Interviewer: The target is putative uridine kinase C227.14 from Schizosaccharomyces pombe.

Target sequence: MALQVDAPDVSSYDELYNRAVELLKHQQRVLIGLAGGPGSGKSTLCAILAKAWNERFGSEIVKIIPMDGFHYSLEELDRFDNPEKARALRGAEWTFDADLFYSLVRLMKKITDRELYAPSFDHAIGDPVVDDICVEPKNRILIFEGNYLLLNKPPWSDACKLYDIKAYLPVEHSVARARVAHRHLVSGLCATEEEAIERTDRNDMINLTFVEKNMVTPDIVLQQLRLKTVKTSSL

Starting nanobody, numbered sequentially along the chain: QWQLVESGGGLVQAGGSLRLSCTASGFTFYKYYMGWYRQTAGNEREWVAYITFGGQTIYADSVKGRFTISRDNAKNTVYLQMNSLKPEDTAVYYCAAFAAPSGDYDHWGQGTPVTVSS

Predicted starting complex, target first:
């Protein structure tokens, strides 16, 4: 008698996988730009895809580079004309170091035969960590993921010219709103549900709308991750 | 305007040492990879070493253990300490700043010639 559990249904993303694998026949490295606004679930999706695709391929062919590592540091934000506004609105497009991001996309497109490094973001520290992600030659599929990767504004739009595949993960606004408000409550950022919703509407939903109205046309529009019931093998 | 100025090249006998310097101006030096390349007559430029934002160093196999790249962000300067030099190291050495935000993917200095005699 087998157990039934819910598992991610990654088959919905076979088109993206197949396009990436086809490109690998002709080039050493494939860059995927995967965008989605706040509450879209893009980070979770990328982690699930990387795990599934690396298992299918039999090696760590996929590496994820989150845009989070390209936040301006708190020290850098303190040098802005209005540091209090910059800290309060952290997460808005202009609070990310887009020039550094574009620079790194160019390096990773050009240099495929040696180690390169990307910054990450440490949520416990609340700041970027330099050189925390190692990209190796075996990492032939790079997934950059973040809110603004497909933004139609330089230098984000210049980076779009370098992605081999532009992917977008849309989310219903009511779903995004609920997810983000819940996250604000659980994290302790907000004390009440009403406060969490108000903060979400004032900041995160504005950023989501900005992304939706100002992006280049993606090559693939992704569906939200669904679960499917599967049987687990007994020992 | 981005500027990169190399210095420290010259003539040296095999087994000797040289220290190359590259001073940068016109950009936010500490946020970019800096590197060294070299070129012999009639060949394409060959990568020698990188140093990352955080100070990680990566070397070509031909120079590992003999060359050391370093940076001084306060002086906007990257160095290449070259020890145990071989005649095969004879080349024009170029400093480069990778991934500049301009439309130019590679910024190069004028080069500094190094000759290693036997």
């Amino acid at each position: 008698m087998a157990l039934q559990v819910d598992a991610p249904d990654v088959s919905s993303y076979d088109e993206l996988y197949n396009r990436a694998v086809e490109l690998l026949k002709h080039q050493q490295r494939v860059l995927i730009g995967l965008a989605g606004g706040p509450g879209s679930g893009k980070s979770t999706l990328c982690a699930i895809l990387a795990k599934a695709w690396n298992e299918r391929f039999g090696s760590e062919i996929v590496k994820i580079i989150p845009m989070d590592g390209f936040h301006y540091s708190l020290e850098e934000l303190d040098r802005f004309d209005n540091p209090e506004k910059a800290r309060a609105l952290r997460g808005a497009e202009w609070t990310f170091d887009a020039d550094l991001f574009y620079s790194l996309v160019r390096l990773m497109k050009k240099i495929t035969d040696r180690e390169l490094y990307a910054p990450s973001f440490d949520h416990a520290i609340g700041d970027p960590v330099v050189d925390d992600i190692c990209v190796e030659p075996k990492n032939r599929i790079l997934i950059f993921e973040g809110n603004y990767l497909l933004l139609n504004k330089p230098p984000w739009s210049d980076a779009c010219k370098l992605y081999d595949i532009k992917a977008y993960l849309p989310v219903e606004h009511s779903v995004a709103r609920a997810r983000v408000a819940h996250r604000h409550l659980v994290s302790g950022l907000c004390a009440t549900e009403e406060e969490a919703i108000e903060r979400t509407d004032r900041n995160d939903m504005i950023n989501l709308t900005f992304v939706e109205k100002n992006m280049v046309t993606p090559d693939i529009v992704l569906q939200q991750l669904r679960l499917k019931t599967v049987k687990t093998s007994s020992l | 305007q981005w500027q990169l100025v190399e210095s420290g090249g010259g003539l040296v006998q095999a087994g000797g040492s040289l220290r190359l310097s590259c001073t940068a101006s016109g950009f936010t030096f500490y946020k970019y990879y800096m590197g060294w390349y070299r070129q012999t007559a009639g060949n394409e430029r060959e990568w020698v070493a990188y140093i990352t934002f955080g100070g990680q160093t990566i070397y070509a196999d031909s120079v590992k253990g003999r060359f050391t790249i370093s940076r001084d962000n306060a002086k906007n300067t990257v160095y290449l300490q070259m020890n145990s030099l071989k005649p095969e190291d004879t080349a024009v050495y170029y400093c480069a700043a990778f991934a500049a935000p301009s439309g130019d993917y590679d910024h190069w200095g004028q080069g500094t010639p190094v000759t290693v005699s036997s």

Designer: All structures and binding outcomes here are computed predictions, not measurements.

Interviewer: With F53→N, A99→L and S102→W in the nanobody, is binding tightened or loosened?

Designer: Seemingly neither, as modelled, so the start remains the parent sequence. Position 53 gives up its packing against target P119, and position 99 loses its backbone hydrogen bonds to target S103 and R106. Position 102 only grazes the target either way. New contacts from binder Y30 and Y32 may compensate.

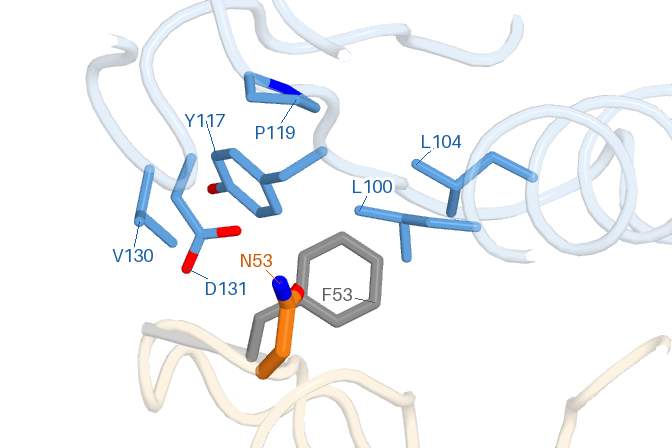
F53→N, with the old side chain gray, the new one orange, and target residues including L100, P119 and D131 blue. Only one of the repeated predictions is pictured each time, with dashes for its possible hydrogen bonds; only those that persist from model to model count as bonds in the text.

Interviewer: Rank I58→A, A99→S and A100→E, together, against the parent sequence.

Designer: The parent sequence is predicted to bind more strongly. In CDR2, alanine no longer reaches target Y117 as I58 does. In CDR3, S99 hydrogen-bonds to the target backbone at S103 and L107, while E100 keeps a backbone bond to target R106. The lost hydrophobic contact may be the cost, but no replacement is isolated.

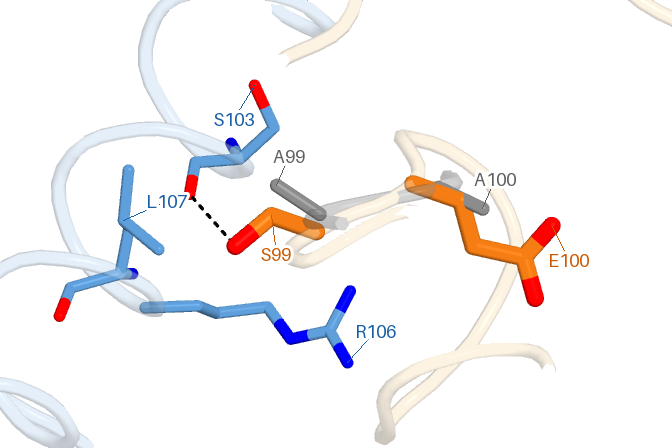
A99→S and A100→E with target S103, R106 and L107.

Interviewer: Would F53→V with F98→T disrupt binding?

Designer: Yes, predicted binding weakens. The two rings rest on target P119 and L107, respectively, and smaller, branched side chains may cover those nonpolar surfaces poorly. The variant has no reliable placement, so its new contacts are unknown.

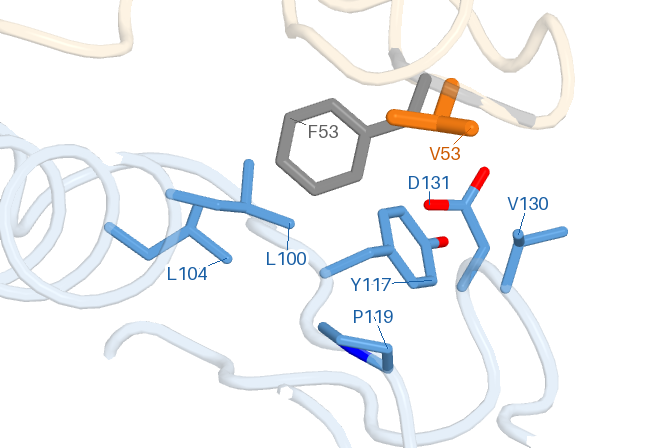
F53→V with target L100, L104, Y117 and P119.

Interviewer: Do Y50→F, F98→I and A99→P tighten or loosen binding?

Designer: They tighten it, by the look of the prediction, and this becomes the parent sequence. F50 keeps the contacts with target R114 and L116, I98 keeps target L107, and both add target I111. P99 lies against target R106 and L107, without alanine's backbone hydrogen bonds. Binder K31 also trades a salt bridge with target E76 for one with D99. A closer fit to the hydrophobic patch could explain the gain, which belongs to the three as a set.

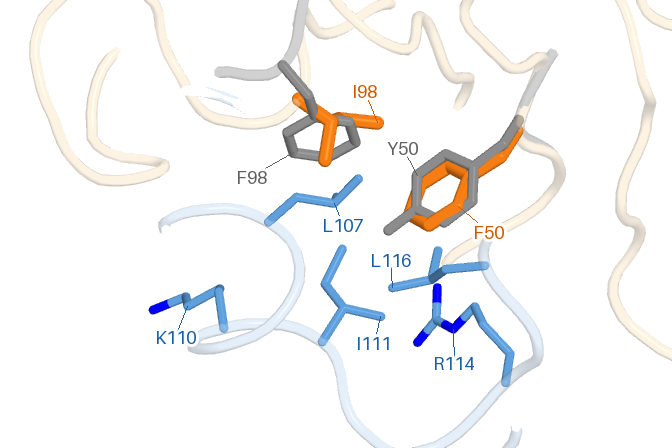
Y50→F and F98→I with target L107, I111, R114 and L116.

Interviewer: Which binds more strongly, the parent sequence or a variant with Y30→H and G55→K?

Designer: Neither; they are predicted to be equivalent, and the parent sequence stays. Position 30 loses a glancing contact with target E76, and position 55 only brushes target D131 before and after. Binder K31 loses its salt bridge to target D99 at no evident net cost.

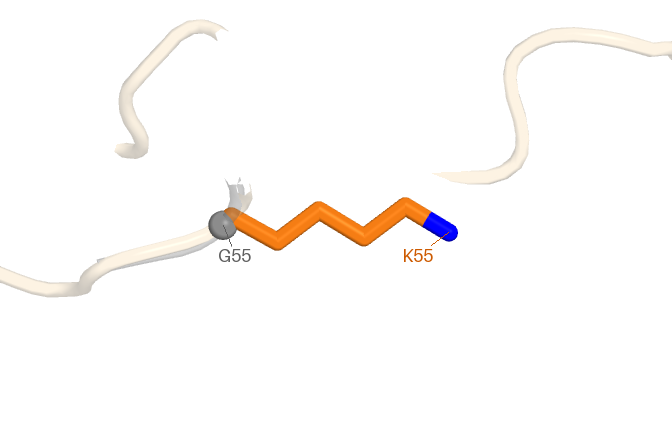
G55→K, with no target residue near enough to be drawn.

Interviewer: Would Y30→K with Y33→L disrupt binding?

Designer: Yes, the predicted loss is large, and the variant's position on the target is uncertain. Both sit in CDR1, but Y30 is peripheral, whereas Y33 presses against target L107 and L116 and hydrogen-bonds to the backbone of target Y117. Leucine's side chain cannot make that bond, so it seems the likelier cause.

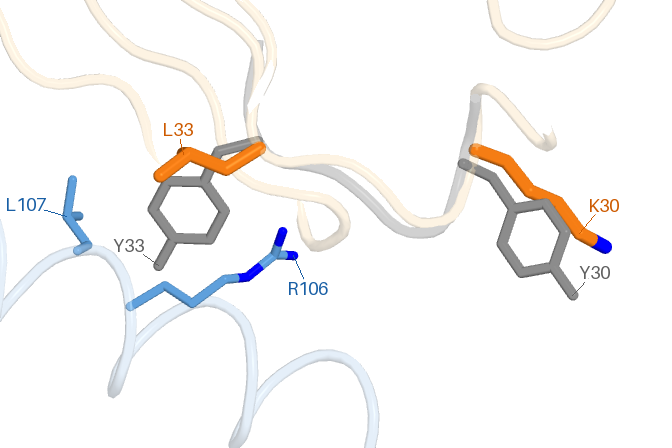
Y33→L and Y30→K with target R106 and L107, the old binder laid onto the new pose.

Interviewer: With Y32→E and T52→I, is binding tighter or looser?

Designer: Much looser in the prediction, with no dependable new contacts to read. Binder Y32 only skims target S103 and R106, but T52 sits against target Y117 and hydrogen-bonds to target D131. Isoleucine removes the hydroxyl and adds bulk, a plausible cause, although the new charge at 32 may contribute.

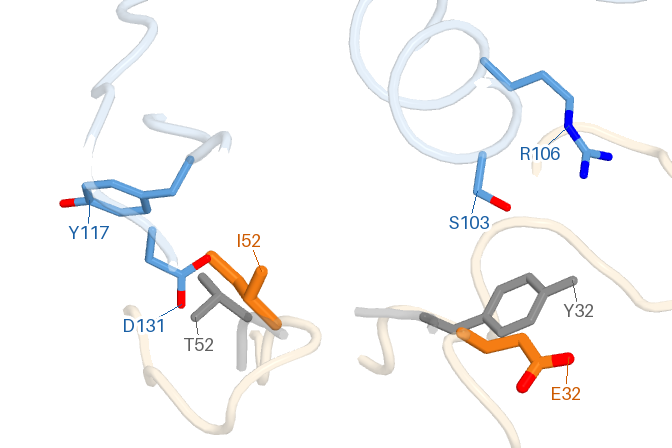
T52→I and Y32→E with target S103, R106, Y117 and D131.

Interviewer: How does Y30→R with A100→E rank against the parent sequence?

Designer: The variant appears stronger as computed, and both replacements carry forward. Where tyrosine grazes target E76, R30 forms a salt bridge with target D97. E100 keeps the backbone bond to target R106 and adds a salt bridge with target K110, so complementary charges probably help. A100→E also appears in the second trial, a predicted loss, without that bridge; its value may depend on the surrounding residues.

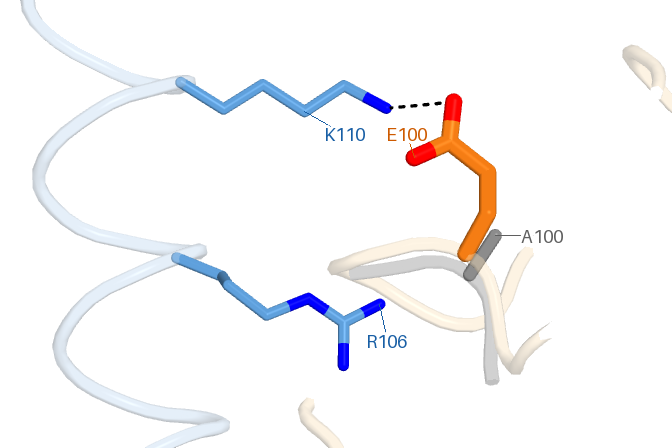
A100→E with target R106 and K110.

Interviewer: Would T52→N with P99→D disrupt binding?

Designer: Yes, severely, according to the prediction, which finds no trustworthy pose. Asparagine is polar but may not reproduce threonine's fit against target Y117 and D131. Aspartate puts a charge where proline meets target S103, R106 and L107, and it frees a constrained backbone. Either could be responsible.

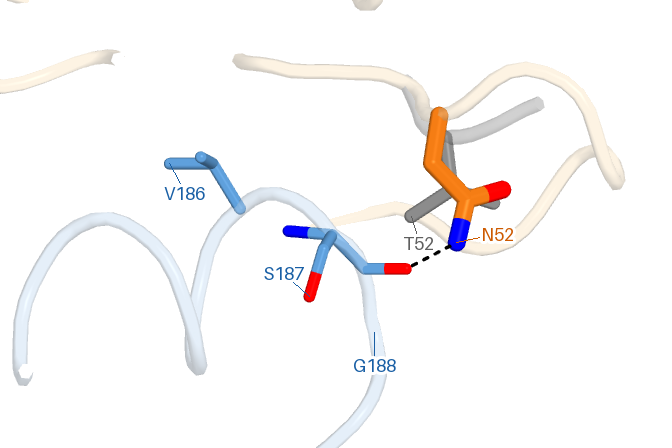
T52→N with target V186, S187 and G188, the old binder superimposed on the new pose.

Interviewer: Do K31→D and Q56→N tighten or loosen binding?

Designer: They probably loosen it, though the prediction leaves some doubt, and the parent sequence stays. Binder K31 forms salt bridges with target D97 and D99; aspartate instead sets a negative charge beside both, which should repel them. N56 still touches target D131 but loses glutamine's contact with target Y117 and the backbone bond to D131. Binder F50 and I98 also come away from target I111.

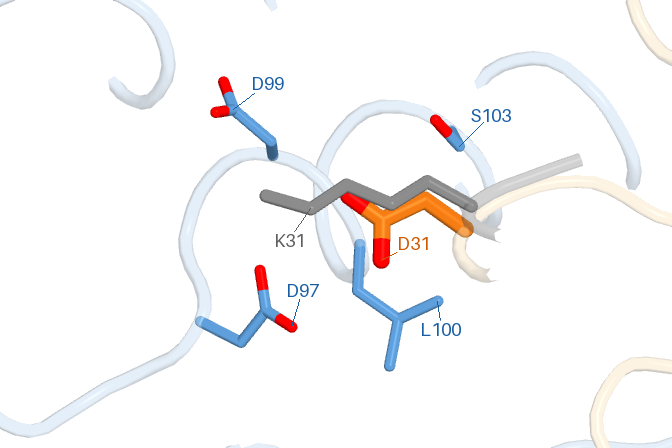
K31→D with target D97, D99, L100 and S103.

Interviewer: Rank K31→G with I98→W against the parent sequence.

Designer: The parent sequence is predicted to bind far more strongly, and the variant cannot be placed with confidence. Glycine has no side chain to pair with target D97 and D99. Tryptophan may be too large for the spot isoleucine fills against target L107 and I111. This trial cannot separate the two.

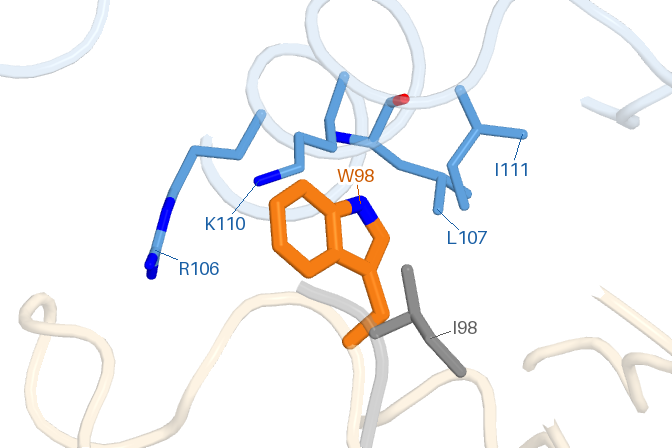
I98→W with target R106, L107, K110 and I111.

Interviewer: Would R30→Y with T52→N disrupt binding?

Designer: Yes, modelled binding falls sharply and the pose is uncertain. Tyrosine cannot keep arginine's salt bridge to target D97, but earlier parent sequences bind in the model with Y30. That points toward T52 and its bond to target D131. All three variants replacing it fare far worse, though each carries a second replacement.

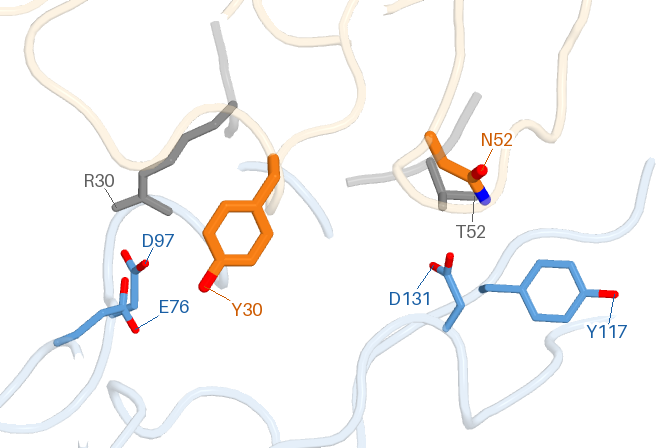
T52→N and R30→Y with target E76, D97, Y117 and D131.

Interviewer: With Y33→F alone, is binding tightened or loosened?

Designer: Greatly loosened, by the look of the prediction, with no convincing placement left. Phenylalanine retains a ring that could meet target L107 and L116, and lacks only the hydroxyl. That suggests tyrosine's hydrogen bond to the backbone of target Y117 is an anchor, which also fits the trial containing Y33→L.

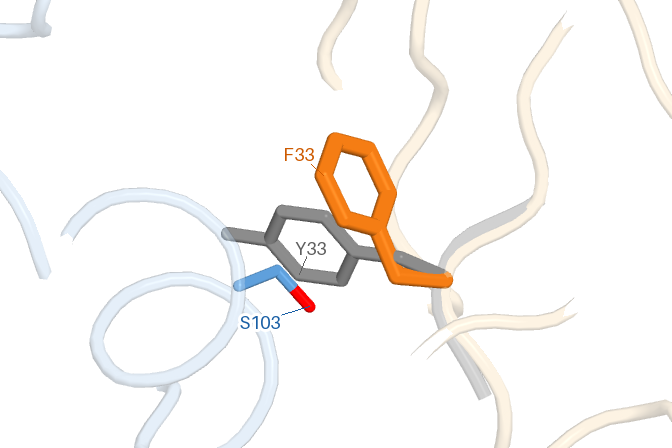
Y33→F with target S103, the old binder overlaid on the new pose.

Interviewer: Which binds more strongly, the parent sequence or a variant with K31→R and Q56→K?

Designer: The variant is predicted to be stronger, and both replacements are kept. Like lysine, R31 bridges to target D97 and D99, leans on target L100 and bonds through its backbone to target S103. K56 stays against target Y117 and D131 but loses the backbone bond to D131. The contacts don't explain the gain. Arginine's broader charged group, or a positive charge near target D131, might help.

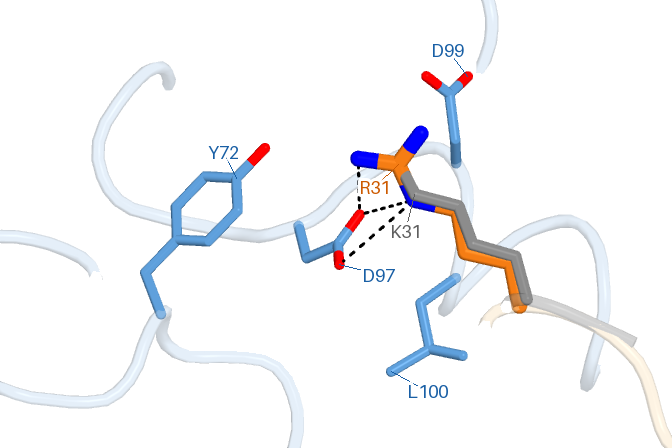
K31→R with target Y72, D97, D99 and L100.

Interviewer: Which design ranks best overall?

Designer: That variant, with predicted binding far stronger than the start's. It carries Y30→R, K31→R, Y50→F, Q56→K, F98→I, A99→P and A100→E.

Its sequence: QWQLVESGGGLVQAGGSLRLSCTASGFTFRRYYMGWYRQTAGNEREWVAFITFGGKTIYADSVKGRFTISRDNAKNTVYLQMNSLKPEDTAVYYCAAIPEPSGDYDHWGQGTPVTVSS

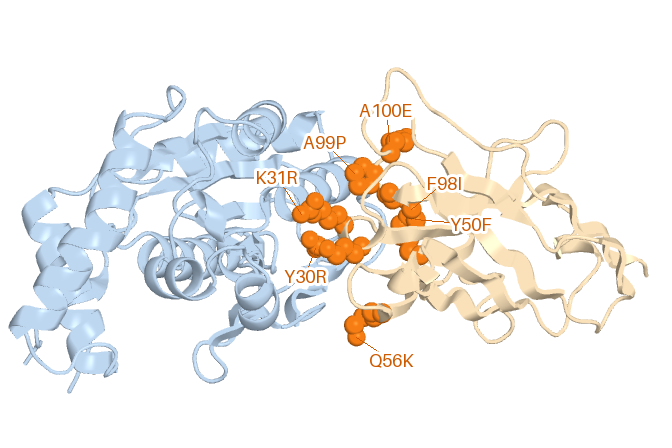
The whole final complex, with the target pale blue, the binder pale orange and side chains that differ from the start as orange spheres.

Interviewer: What does this target want from a binder?

Designer: The predictions favor two precise polar anchors: binder Y33, bonded to the backbone of target Y117, and binder T52, bonded to target D131. Only Y33 is tested by a lone replacement. Around them, they favor nonpolar side chains at binder 50, 98 and 99 to cover target L107, I111 and L116. Binder F53 adds packing on target L100 and L104, I58 on target Y117, and framework W47 on target R114.

They also favor matched charges: arginines at binder 30 and 31 facing the acidic patch of target D97 and D99, glutamate at 100 facing target K110, and perhaps lysine at 56 near target D131. They argue most clearly against removing the hydroxyl at binder 33 or replacing T52. With less certainty, they discourage acid or glycine at 31, alanine at 58, threonine or tryptophan at 98, and aspartate at 99.